Antibody mutations against a Bacillales KARI Rossmann domain

The binder covers a patch of loops, strands and short helical stretches on a KARI N-terminal Rossmann domain-containing protein from Bacillales. The patch mixes hydrophobic side chains with charged ones and exposed backbone. The binder is an antibody Fv, and residues are numbered sequentially along each chain rather than by an antibody scheme.

Target sequence, which may be one domain of the protein: MYQAEQLHIPDYLHGKTIAILGYSDEGKEYAQLLREHQISVVIGLRPVDDVWAEAEGDGFDVRTLWEAVESASIIQVW

Starting Fv: VH: EVQLQESGPGLVKPSETLSLTCTVSGDSVSRRPWNWIRQPPGRALEWMGYITSSGSTGYSLSLRSRITISRDTSKNQYSLRLSSVTAADTAMYYCALDDGKSFTSYYWGQGTTVTVSS VL: DIVLTQSPSSLSASVGDRVTITCRASESISDDDNILVHWFQQKPGKAPKLLIYLTSKLASGVPSRFSGSGSGTDFTLTISSLQPEDFATYYCQQVLDYTETFGQGTKLEIK

Computed backbone of the complex, before any changes:
Amino acid sequence: MYQAEQLHIPDYLHGKTIAILGYSDEGKEYAQLLREHQISVVIGLRPVDDVWAEAEGDGFDVRTLWEAVESASIIQVW
Amino acid sequence: EVQLQESGPGLVKPSETLSLTCTVSGDSVSRRPWNWIRQPPGRALEWMGYITSSGSTGYSLSLRSRITISRDTSKNQYSLRLSSVTAADTAMYYCALDDGKSFTSYYWGQGTTVTVSS
Amino acid sequence: DIVLTQSPSSLSASVGDRVTITCRASESISDDDNILVHWFQQKPGKAPKLLIYLTSKLASGVPSRFSGSGSGTDFTLTISSLQPEDFATYYCQQVLDYTETFGQGTKLEIK
């Protein structure tokens, strides 16, 4: 499984929900790429994490860590 | 990157208030959730509470009636006050950050020992 | 509040042994609660060091002999081949929205 290939979204991701835990610069960039390719993405954060508001402001579906893990087929941390 | 340094008196008398300060460098105390964690000698780590970027606090149930966490943004510090201390409050006290931006980093101060004794 | 109970509370082992430590969340938590945990190593007089984050992810600089697994309310830390520097106390910590409670610790001693 090639997760380091930034230029292409693997075909197996289509039709799946991807949870990205955290909102690092790398994770944000990858989440935007997934959204641009119409792949469902959720951002998993704790309510105490200050980047929650930033992720919502960027237009992402932000959920608690547990909710993100439950809703997703694939879990990534960048 | 982020560095945390605890400071405050090492000895507190019973029934008085324990007061500690954490100096933060490499990030702003106005961001992130900042934590206090303690460890009595030879005992388990005990999470005490946090203060968030908005200034909201959350405290462990066992300490809720006695604990206050606050911050001073001009000094980039956050503080712990624990009232009505007993010998059971003797511990190593840590300030800490579980960095939820990436979750790959958990920052700890060096720790400071507080002894509650007459 | 979630109570985390580690097993065993202490153990003795030899260099080269495979060691498994467990962390279990209290059943007083609702049936739908699943948690994620961090694992820490702590040596005497030192602050804890993050080993495993979010149940199974290896922290930077941590040797691959450490691994974590689990789901629901039951989690394990495994050391596949114990080394002299691994003698320490190990803590699990729940990673949930509002609280960061710790297990009571597991002390790993050299036999």
């Amino acid at each position: 499984m090639y997760q380091a290939e930034q230029l292409h979204i693997p075909d197996y991701l289509h039709g799946k929900t991807i949870a990205i835990l955290g909102y690092s610069d790398e994770g944000k960039e990858y989440a935007q790429l997934l959204r641009e390719h119409q792949i469902s993405v959720v951002i998993g954060l704790r309510p105490v994490d200050d980047v929650w508001a930033e992720a919502e402001g960027d237009g992402f579906d932000v959920r608690t860590l547990w909710e993100a893990v439950e809703s997703a087929s694939i879990i990534q941390v960048w | 990157e982020v560095q945390l340094q605890e400071s405050g008196p090492g000895l507190v008398k019973p029934s008085e208030t324990l007061s500690l300060t954490c100096t933060v460098s490499g990030d702003s105390v106005s961001r992130r959730p900042w934590n206090w964690i303690r460890q009595p000698p030879g005992r388990a780590l005990e999470w005490m509470g946090y203060i968030t970027s908005s200034g909201s606090t959350g405290y462990s149930l066992s300490l809720r009636s006695r604990i206050t966490i606050s911050r001073d943004t001009s000094k980039n510090q956050y503080s712990l006050r624990l009232s009505s201390v007993t010998a059971a409050d003797t511990a190593m006290y840590y300030c800490a950050l579980d960095d939820g931006k990436s979750f790959t980093s958990y920052y700890w101060g060096q720790g400071t020992t507080v002894t509650v004794s007459s | 509040d979630i109570v985390l109970t580690q097993s065993p509370s202490s153990l003795s082992a030899s260099v080269g042994d495979r060691v498994t430590i467990t962390c279990r969340a209290s059943e007083s938590i609702s049936d739908d609660d699943n948690i994620l945990v961090h694992w820490f190593q702590q040596k005497p007089g030192k602050a804890p060091k993050l080993l495993i984050y979010l149940t199974s992810k290896l922290a930077s600089g941590v040797p691959s002999r450490f691994s974590g697994s689990g789901s629901g309310t039951d989690f394990t830390l495994t050391i596949s081949s114990l080394q002299p520097e691994d003698f320490a106390t190990y803590y699990c910590q729940q990673v949930l929205d509002y609280t960061e409670t710790f297990g009571q610790g597991t002390k790993l001693e050299i036999k």

Every structure here is computed, and every change in binding is a model's judgment of the interface, not a measurement. Binder residues carry the prefix VH or VL, and unprefixed residues belong to the target.

In the starting model, CDR-H3 lies along the target's L21–D25 stretch and against R46. CDR-H1 and CDR-H2 meet V48 and D50, while VL reaches L21, P47, T64, L65 and E70 and supplies a salt bridge to R46. This Fv is the initial baseline, the best design so far, against which a new design is compared.

The first design is VH D98→E/F103→T, both in CDR-H3. VH D98 lies against R46, with a salt bridge and a backbone hydrogen bond to it, and VH F103 sits among L21, G22, R46 and L65. The variant shows a large loss in predicted affinity and is dropped. The model cannot place it on the target with confidence, so there are no new contacts to read. Threonine is probably too small to fill the ring's space, though the longer acid may also contribute.

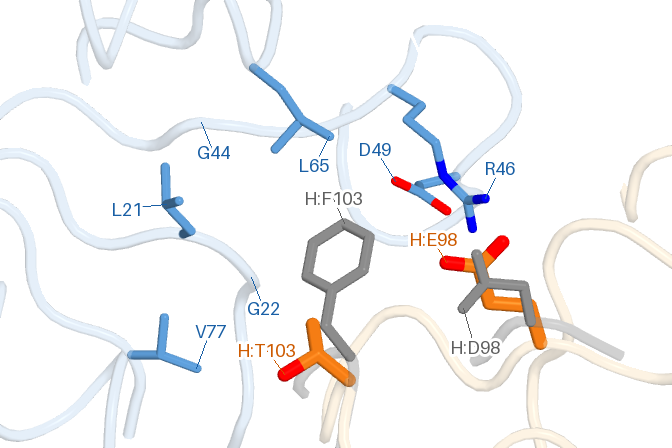
VH D98→E/F103→T laid onto the earlier design's pose near L21, G22, R46 and L65, with old side chains in gray, new ones in orange and target residues in blue. Only one of the repeated predictions is pictured each time, with dashes for its possible hydrogen bonds; the text goes by what most predictions agree on, which may be fewer bonds.

VL K57→F changes a CDR-L2 lysine that only grazes V77. With this mutation present, the binder's hold is predicted to tighten, and the design becomes the baseline. The phenylalanine rests against V77. Elsewhere, VH K101 gains contact with V51, and VL N34 loses its hydrogen bond to E70. A nonpolar ring likely suits the valine better than a flexible, charged side chain does.

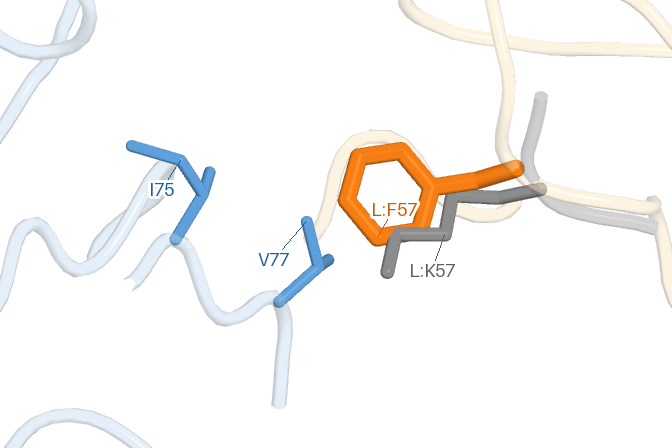
VL K57→F, shown with target I75 and V77.

VH D98→Q/K101→R returns to CDR-H3. VH D98 still holds R46 as before. VH K101 pairs its backbone with Y23 and S24, touches S24 and V51, and forms a salt bridge with D25. Edited this way, the binder is expected to bind more strongly, and both mutations are carried forward. VH Q98 keeps only the backbone hydrogen bond to R46, and VH R101 keeps the S24 backbone pairing and the V51 contact. VH G100 now makes backbone hydrogen bonds to Y23 and D49, while VH D99 comes close to the like-charged D50. The improvement arrives despite the loss of both salt bridges, perhaps because the loop seats better through its backbone. Neither mutation can be credited alone.

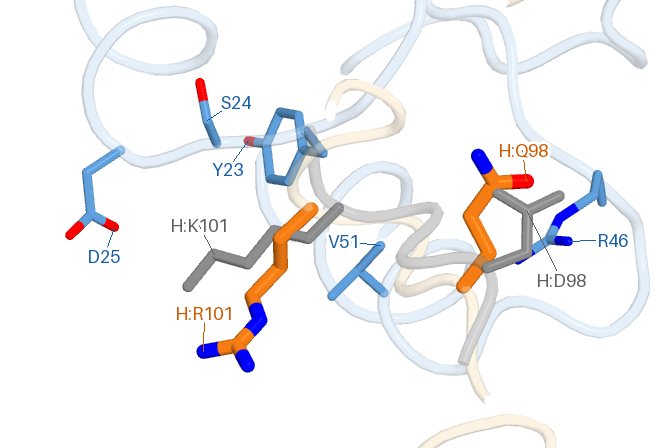
VH D98→Q/K101→R, shown with target Y23, S24, D25, R46 and V51.

VH T52→H alters a CDR-H2 threonine that sits against V48. The prediction is a regression from the baseline, so the threonine stays. Histidine keeps the V48 contact and adds a hydrogen bond to that residue's backbone, and VL V95 comes against R46. These added contacts do not explain the loss.

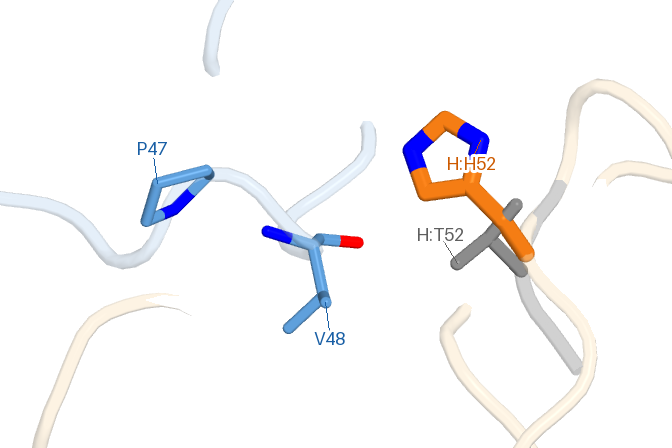
VH T52→H, shown with target P47 and V48.

VH G100→I puts a branched side chain on the CDR-H3 glycine whose backbone bonds to Y23 and D49. Predicted affinity falls steeply, and the mutation is discarded. The model finds no reliable binding arrangement. The likely reason is that the loop runs too close to the target to admit this side chain, or needs a backbone shape that glycine adopts most easily.

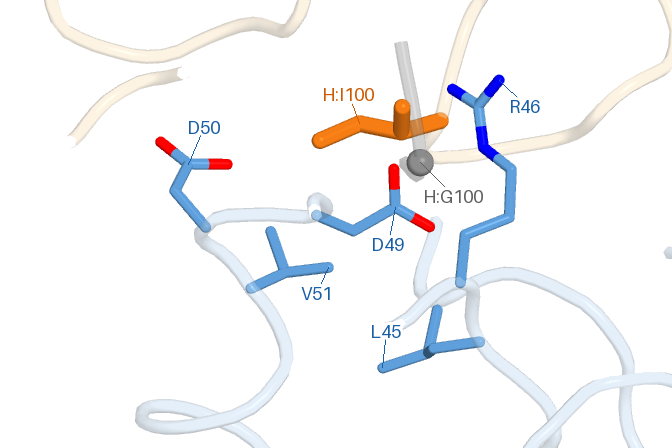
VH G100→I, shown with target L45, R46, D49, D50 and V51.

VH G100→L/VL N34→R combines a leucine at the same glycine with a change in CDR-L1, where the asparagine now lies against W66. With both present, the modelled hold loosens greatly, and the baseline stands. Again the complex has no dependable pose. Leucine branches farther from the backbone than isoleucine, but it may crowd the site just as much. The arginine's share cannot be separated.

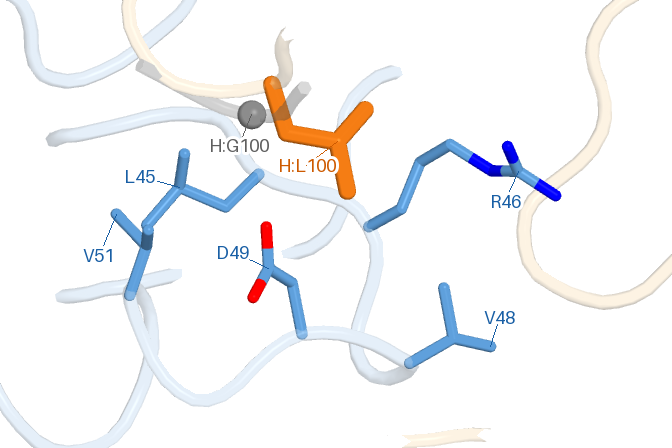
VH G100→L, shown with target L45, R46, V48, D49 and V51.

VH G100→W tries a flat aromatic side chain, by itself, at the glycine that bonds to Y23 and D49. This binder is predicted to bind far less strongly and is set aside. It too cannot be docked with confidence. An aromatic and an aliphatic residue each cause a large loss alone, which suggests that the difficulty is room or backbone geometry rather than a particular chemistry.

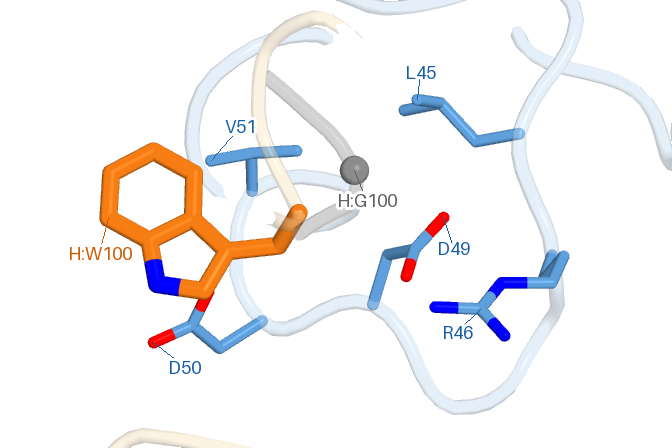
VH G100→W, shown with target L45, R46, D49, D50 and V51.

VH R31→L/F103→Y changes a CDR-H1 arginine that forms a salt bridge with D50, along with the CDR-H3 ring that contacts L21, G22, L45, R46 and L65. The computed result is an improvement, and both mutations enter the baseline. VH L31 only brushes D50. VH Y103 keeps the ring's contacts apart from L45, reaches D49, and hydrogen bonds to both D49 and the R46 backbone. A hydroxyl that finds polar partners at the edge of a hydrophobic pocket is a plausible source of the gain, although the tyrosine is not tested alone.

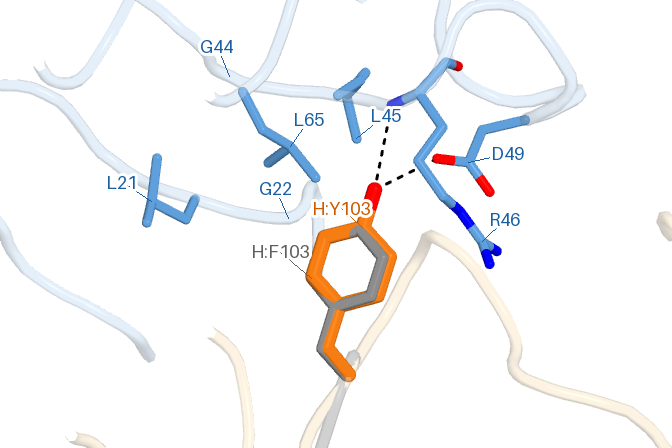
VH F103→Y, shown with target L21, G22, L45, R46, D49 and L65.

VH R32→S/VL E100→I replaces two charged residues. VH R32, in CDR-H1, lies against D50 and forms a salt bridge with it, and VL E100, in CDR-L3, forms one with R46. The variant has much lower predicted affinity and is not kept. The serine only skims R46, V48, D49 and D50, and the isoleucine has no stable target contact. New contacts appear, including a hydrogen bond from VH S53 to D50, but VH G100 loses its bond to D49 and VH Y103 no longer presses against that residue. Removing the remaining salt bridges on both sides of the R46–D50 stretch probably unsettles it.

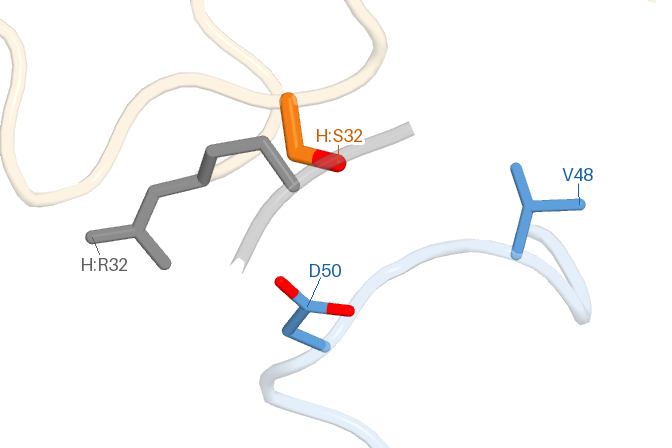
VH R32→S, shown with target V48 and D50.

VH Y103→W enlarges the ring that sits among L21, G22, R46, D49 and L65 and hydrogen bonds to D49 and the R46 backbone. With tryptophan there, the hold is expected to loosen sharply, so tyrosine remains. The indole touches G22, R46 and L65 but loses L21, D49 and the hydrogen bonds. VL L54 also leaves L65, and VL F57 leaves I75. The pocket appears sized for a single ring, and the larger one may push VL out of position.

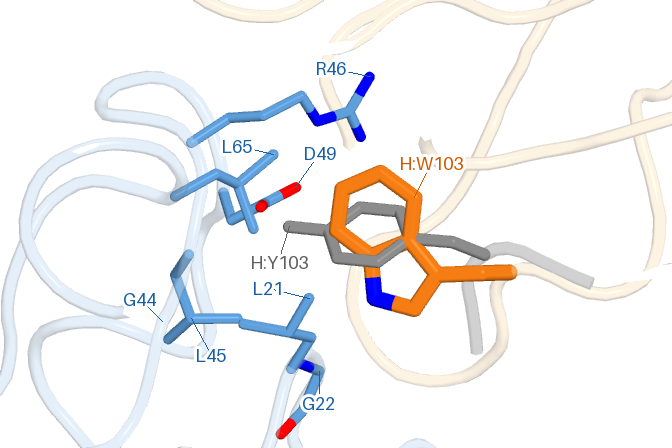
VH Y103→W, shown with target L21, G22, R46, D49 and L65.

VH R32→Y/VL V95→I changes the arginine paired with D50 and a CDR-L3 valine that rests against R46. The edited binder is predicted to bind less strongly, and neither mutation is retained. The tyrosine makes only glancing contact with D49 and D50, as does the isoleucine with R46 and L65. VH S53 again bonds to D50, while VH T52 loses V48 and VL L54 loses L65. Both designs that remove VH R32 fall behind, which points to its salt bridge, but each carries a second mutation.

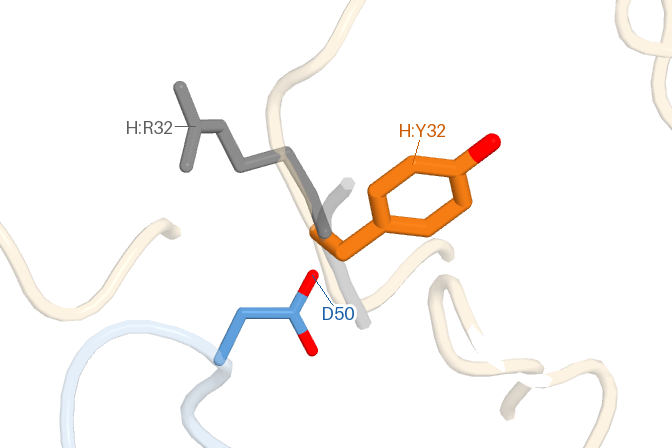
VH R32→Y, shown with target D50.

VH G100→V/VL Y53→R pairs a smaller branched residue at the glycine that bonds to Y23 and D49 with a change to a framework tyrosine lying against V77. In the model this is a large regression, and the baseline is unchanged. VH V100 touches D49 but loses the glycine's hydrogen bonds, and VL R53 still contacts V77. VH R101 picks up hydrogen bonds to Y23 and a salt bridge with E54, while VH Q98 loses its bond to R46 and VH Y103 its close contact with D49. Even valine seems to displace the loop, consistent with the other substitutions here, though the VL mutation may add to the cost.

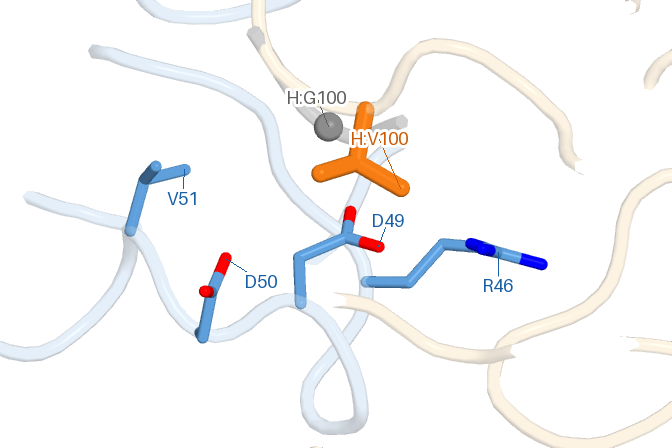
VH G100→V, shown with target R46, D49, D50 and V51.

VH Y50→R/VL L36→K places positive charges at a CDR-H2 tyrosine that contacts V48 and a CDR-L1 leucine that contacts L65 and W66. The variant loses heavily in predicted affinity and is dropped. The arginine still reaches V48, but the lysine loses L65 and only just meets W66. Both charges face hydrophobic side chains, a probable mismatch, and the visible loss of contact is on the VL side.

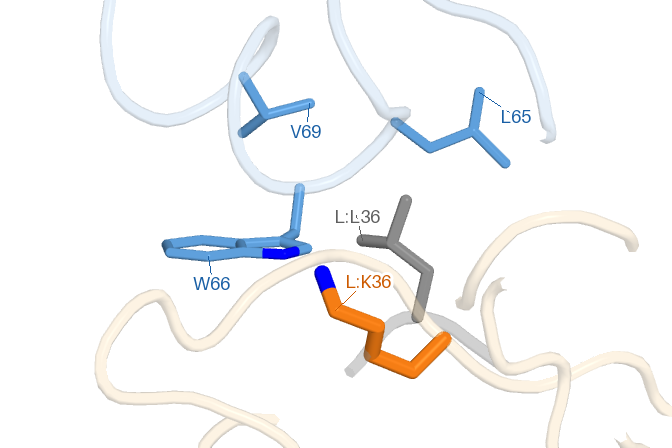
VL L36→K, shown with target L65, W66 and V69.

VH R101→Y changes the CDR-H3 arginine that pairs with the S24 backbone and touches V51. With the tyrosine present, the computed hold loosens, so arginine stays. VH Y101 keeps those interactions and adds backbone pairing with Y23, contact with S24 and a hydrogen bond to E54. VH D99 moves away from D50, and VL F57 loses I75. The local contacts do not account for the result. A positive charge may help near the acidic D25, D50 and E54, which would fit both the lysine and the arginine seen here.

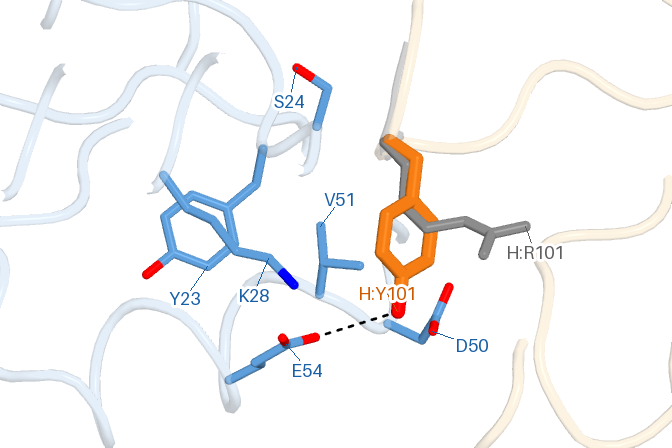
VH R101→Y, shown with target Y23, S24, V51 and E54.

VL F57→M/L96→A changes the ring that covers I75 and V77 and a CDR-L3 leucine with no consistent target contact. This binder is expected to bind about as strongly as the baseline, which stays in place. Methionine keeps V77 but not I75, the alanine lightly touches R46, and VL L54 loses L65. Unless the two mutations offset each other, VL position 57 seems to need a sizeable nonpolar side chain rather than a ring specifically.

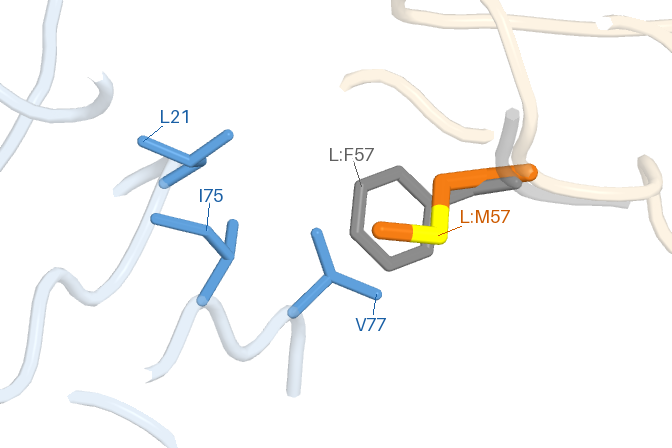
VL F57→M, shown with target L21, I75 and V77.

VH S53→T/VL F57→R alters a CDR-H2 serine at the fringe of D50 and the same phenylalanine over I75 and V77. The prediction is a large step down from the baseline, and both are discarded. The threonine lies against D50, and the arginine contacts V77 and hydrogen bonds to the I75 backbone. VH Y103 loses its close contact with D49, and VL L54 loses L65. A charge on this hydrophobic patch is the likely problem, in keeping with the earlier gain from replacing lysine, but the threonine is not ruled out.

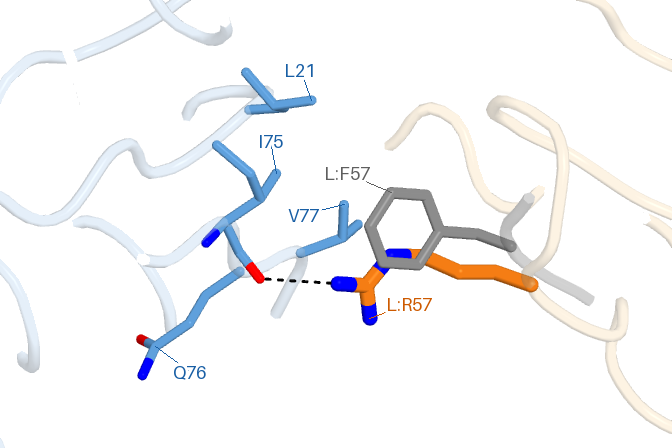
VL F57→R, shown with target L21, I75, Q76 and V77.

VH Y103→D/VL F57→I replaces the tyrosine among L21, G22, R46, D49 and L65 and the phenylalanine over I75 and V77. Predicted affinity drops by a wide margin, and the design is not kept. The model settles on no trustworthy pose. Aspartate would leave the pocket underfilled and put a negative charge near D49, so it is the stronger suspect. The isoleucine cannot be judged separately.

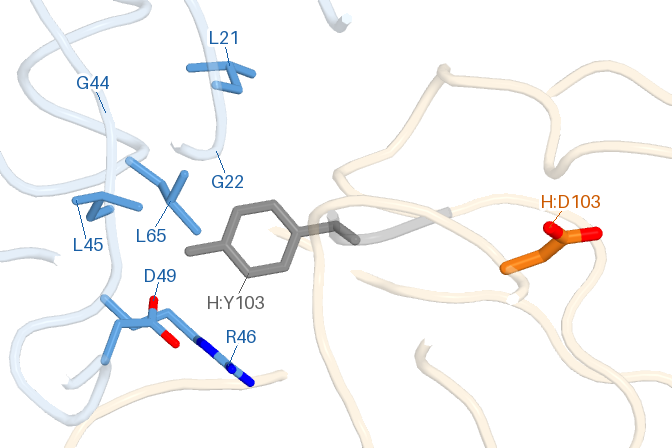
VH Y103→D laid onto the earlier design's pose, shown with target L21, G22, R46, D49 and L65.

The best design overall carries VH R31→L/D98→Q/K101→R/F103→Y and VL K57→F. It is predicted to bind far better than the starting Fv, with moderate confidence in the modelled interface.

Final Fv: VH: EVQLQESGPGLVKPSETLSLTCTVSGDSVSLRPWNWIRQPPGRALEWMGYITSSGSTGYSLSLRSRITISRDTSKNQYSLRLSSVTAADTAMYYCALQDGRSYTSYYWGQGTTVTVSS VL: DIVLTQSPSSLSASVGDRVTITCRASESISDDDNILVHWFQQKPGKAPKLLIYLTSFLASGVPSRFSGSGSGTDFTLTISSLQPEDFATYYCQQVLDYTETFGQGTKLEIK

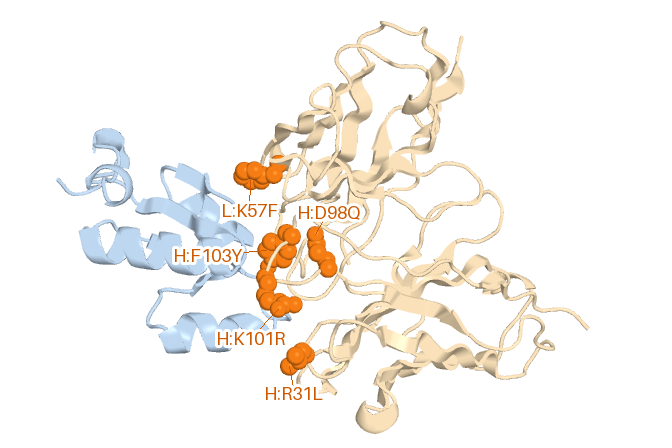
The whole final complex, with the target in pale blue, the binder in pale orange and side chains that differ from the start as orange spheres.

The predictions favor a CDR-H3 that lies close to the target and bonds through its backbone. They call for glycine at VH 100, against Y23 and D49, and a single aromatic ring at VH 103, in the pocket of L21, G22, R46 and L65. Tyrosine, which also bonds to D49 and the R46 backbone, is the ring in the best design. Arginine is preferred to tyrosine at VH 101, and glutamine is compatible with VH 98.

Around that core, the predictions favor nonpolar cover for hydrophobic residues: phenylalanine or perhaps methionine at VL 57 for V77, and leucine at VL 36 for L65 and W66. V48 is met by VH P33, VH Y50 and VH T52, with threonine preferred to histidine at VH 52. The salt bridges from VH R32 to D50 and from VL E100 to R46 look worth keeping, though that evidence comes from paired mutations, and other salt bridges are given up in designs that improve. The changes to avoid are a bulky or branched residue at VH 100, a small residue or tryptophan at VH 103, and probably charges facing the hydrophobic patches. An extra hydrogen bond is not by itself a sign of better predicted binding here.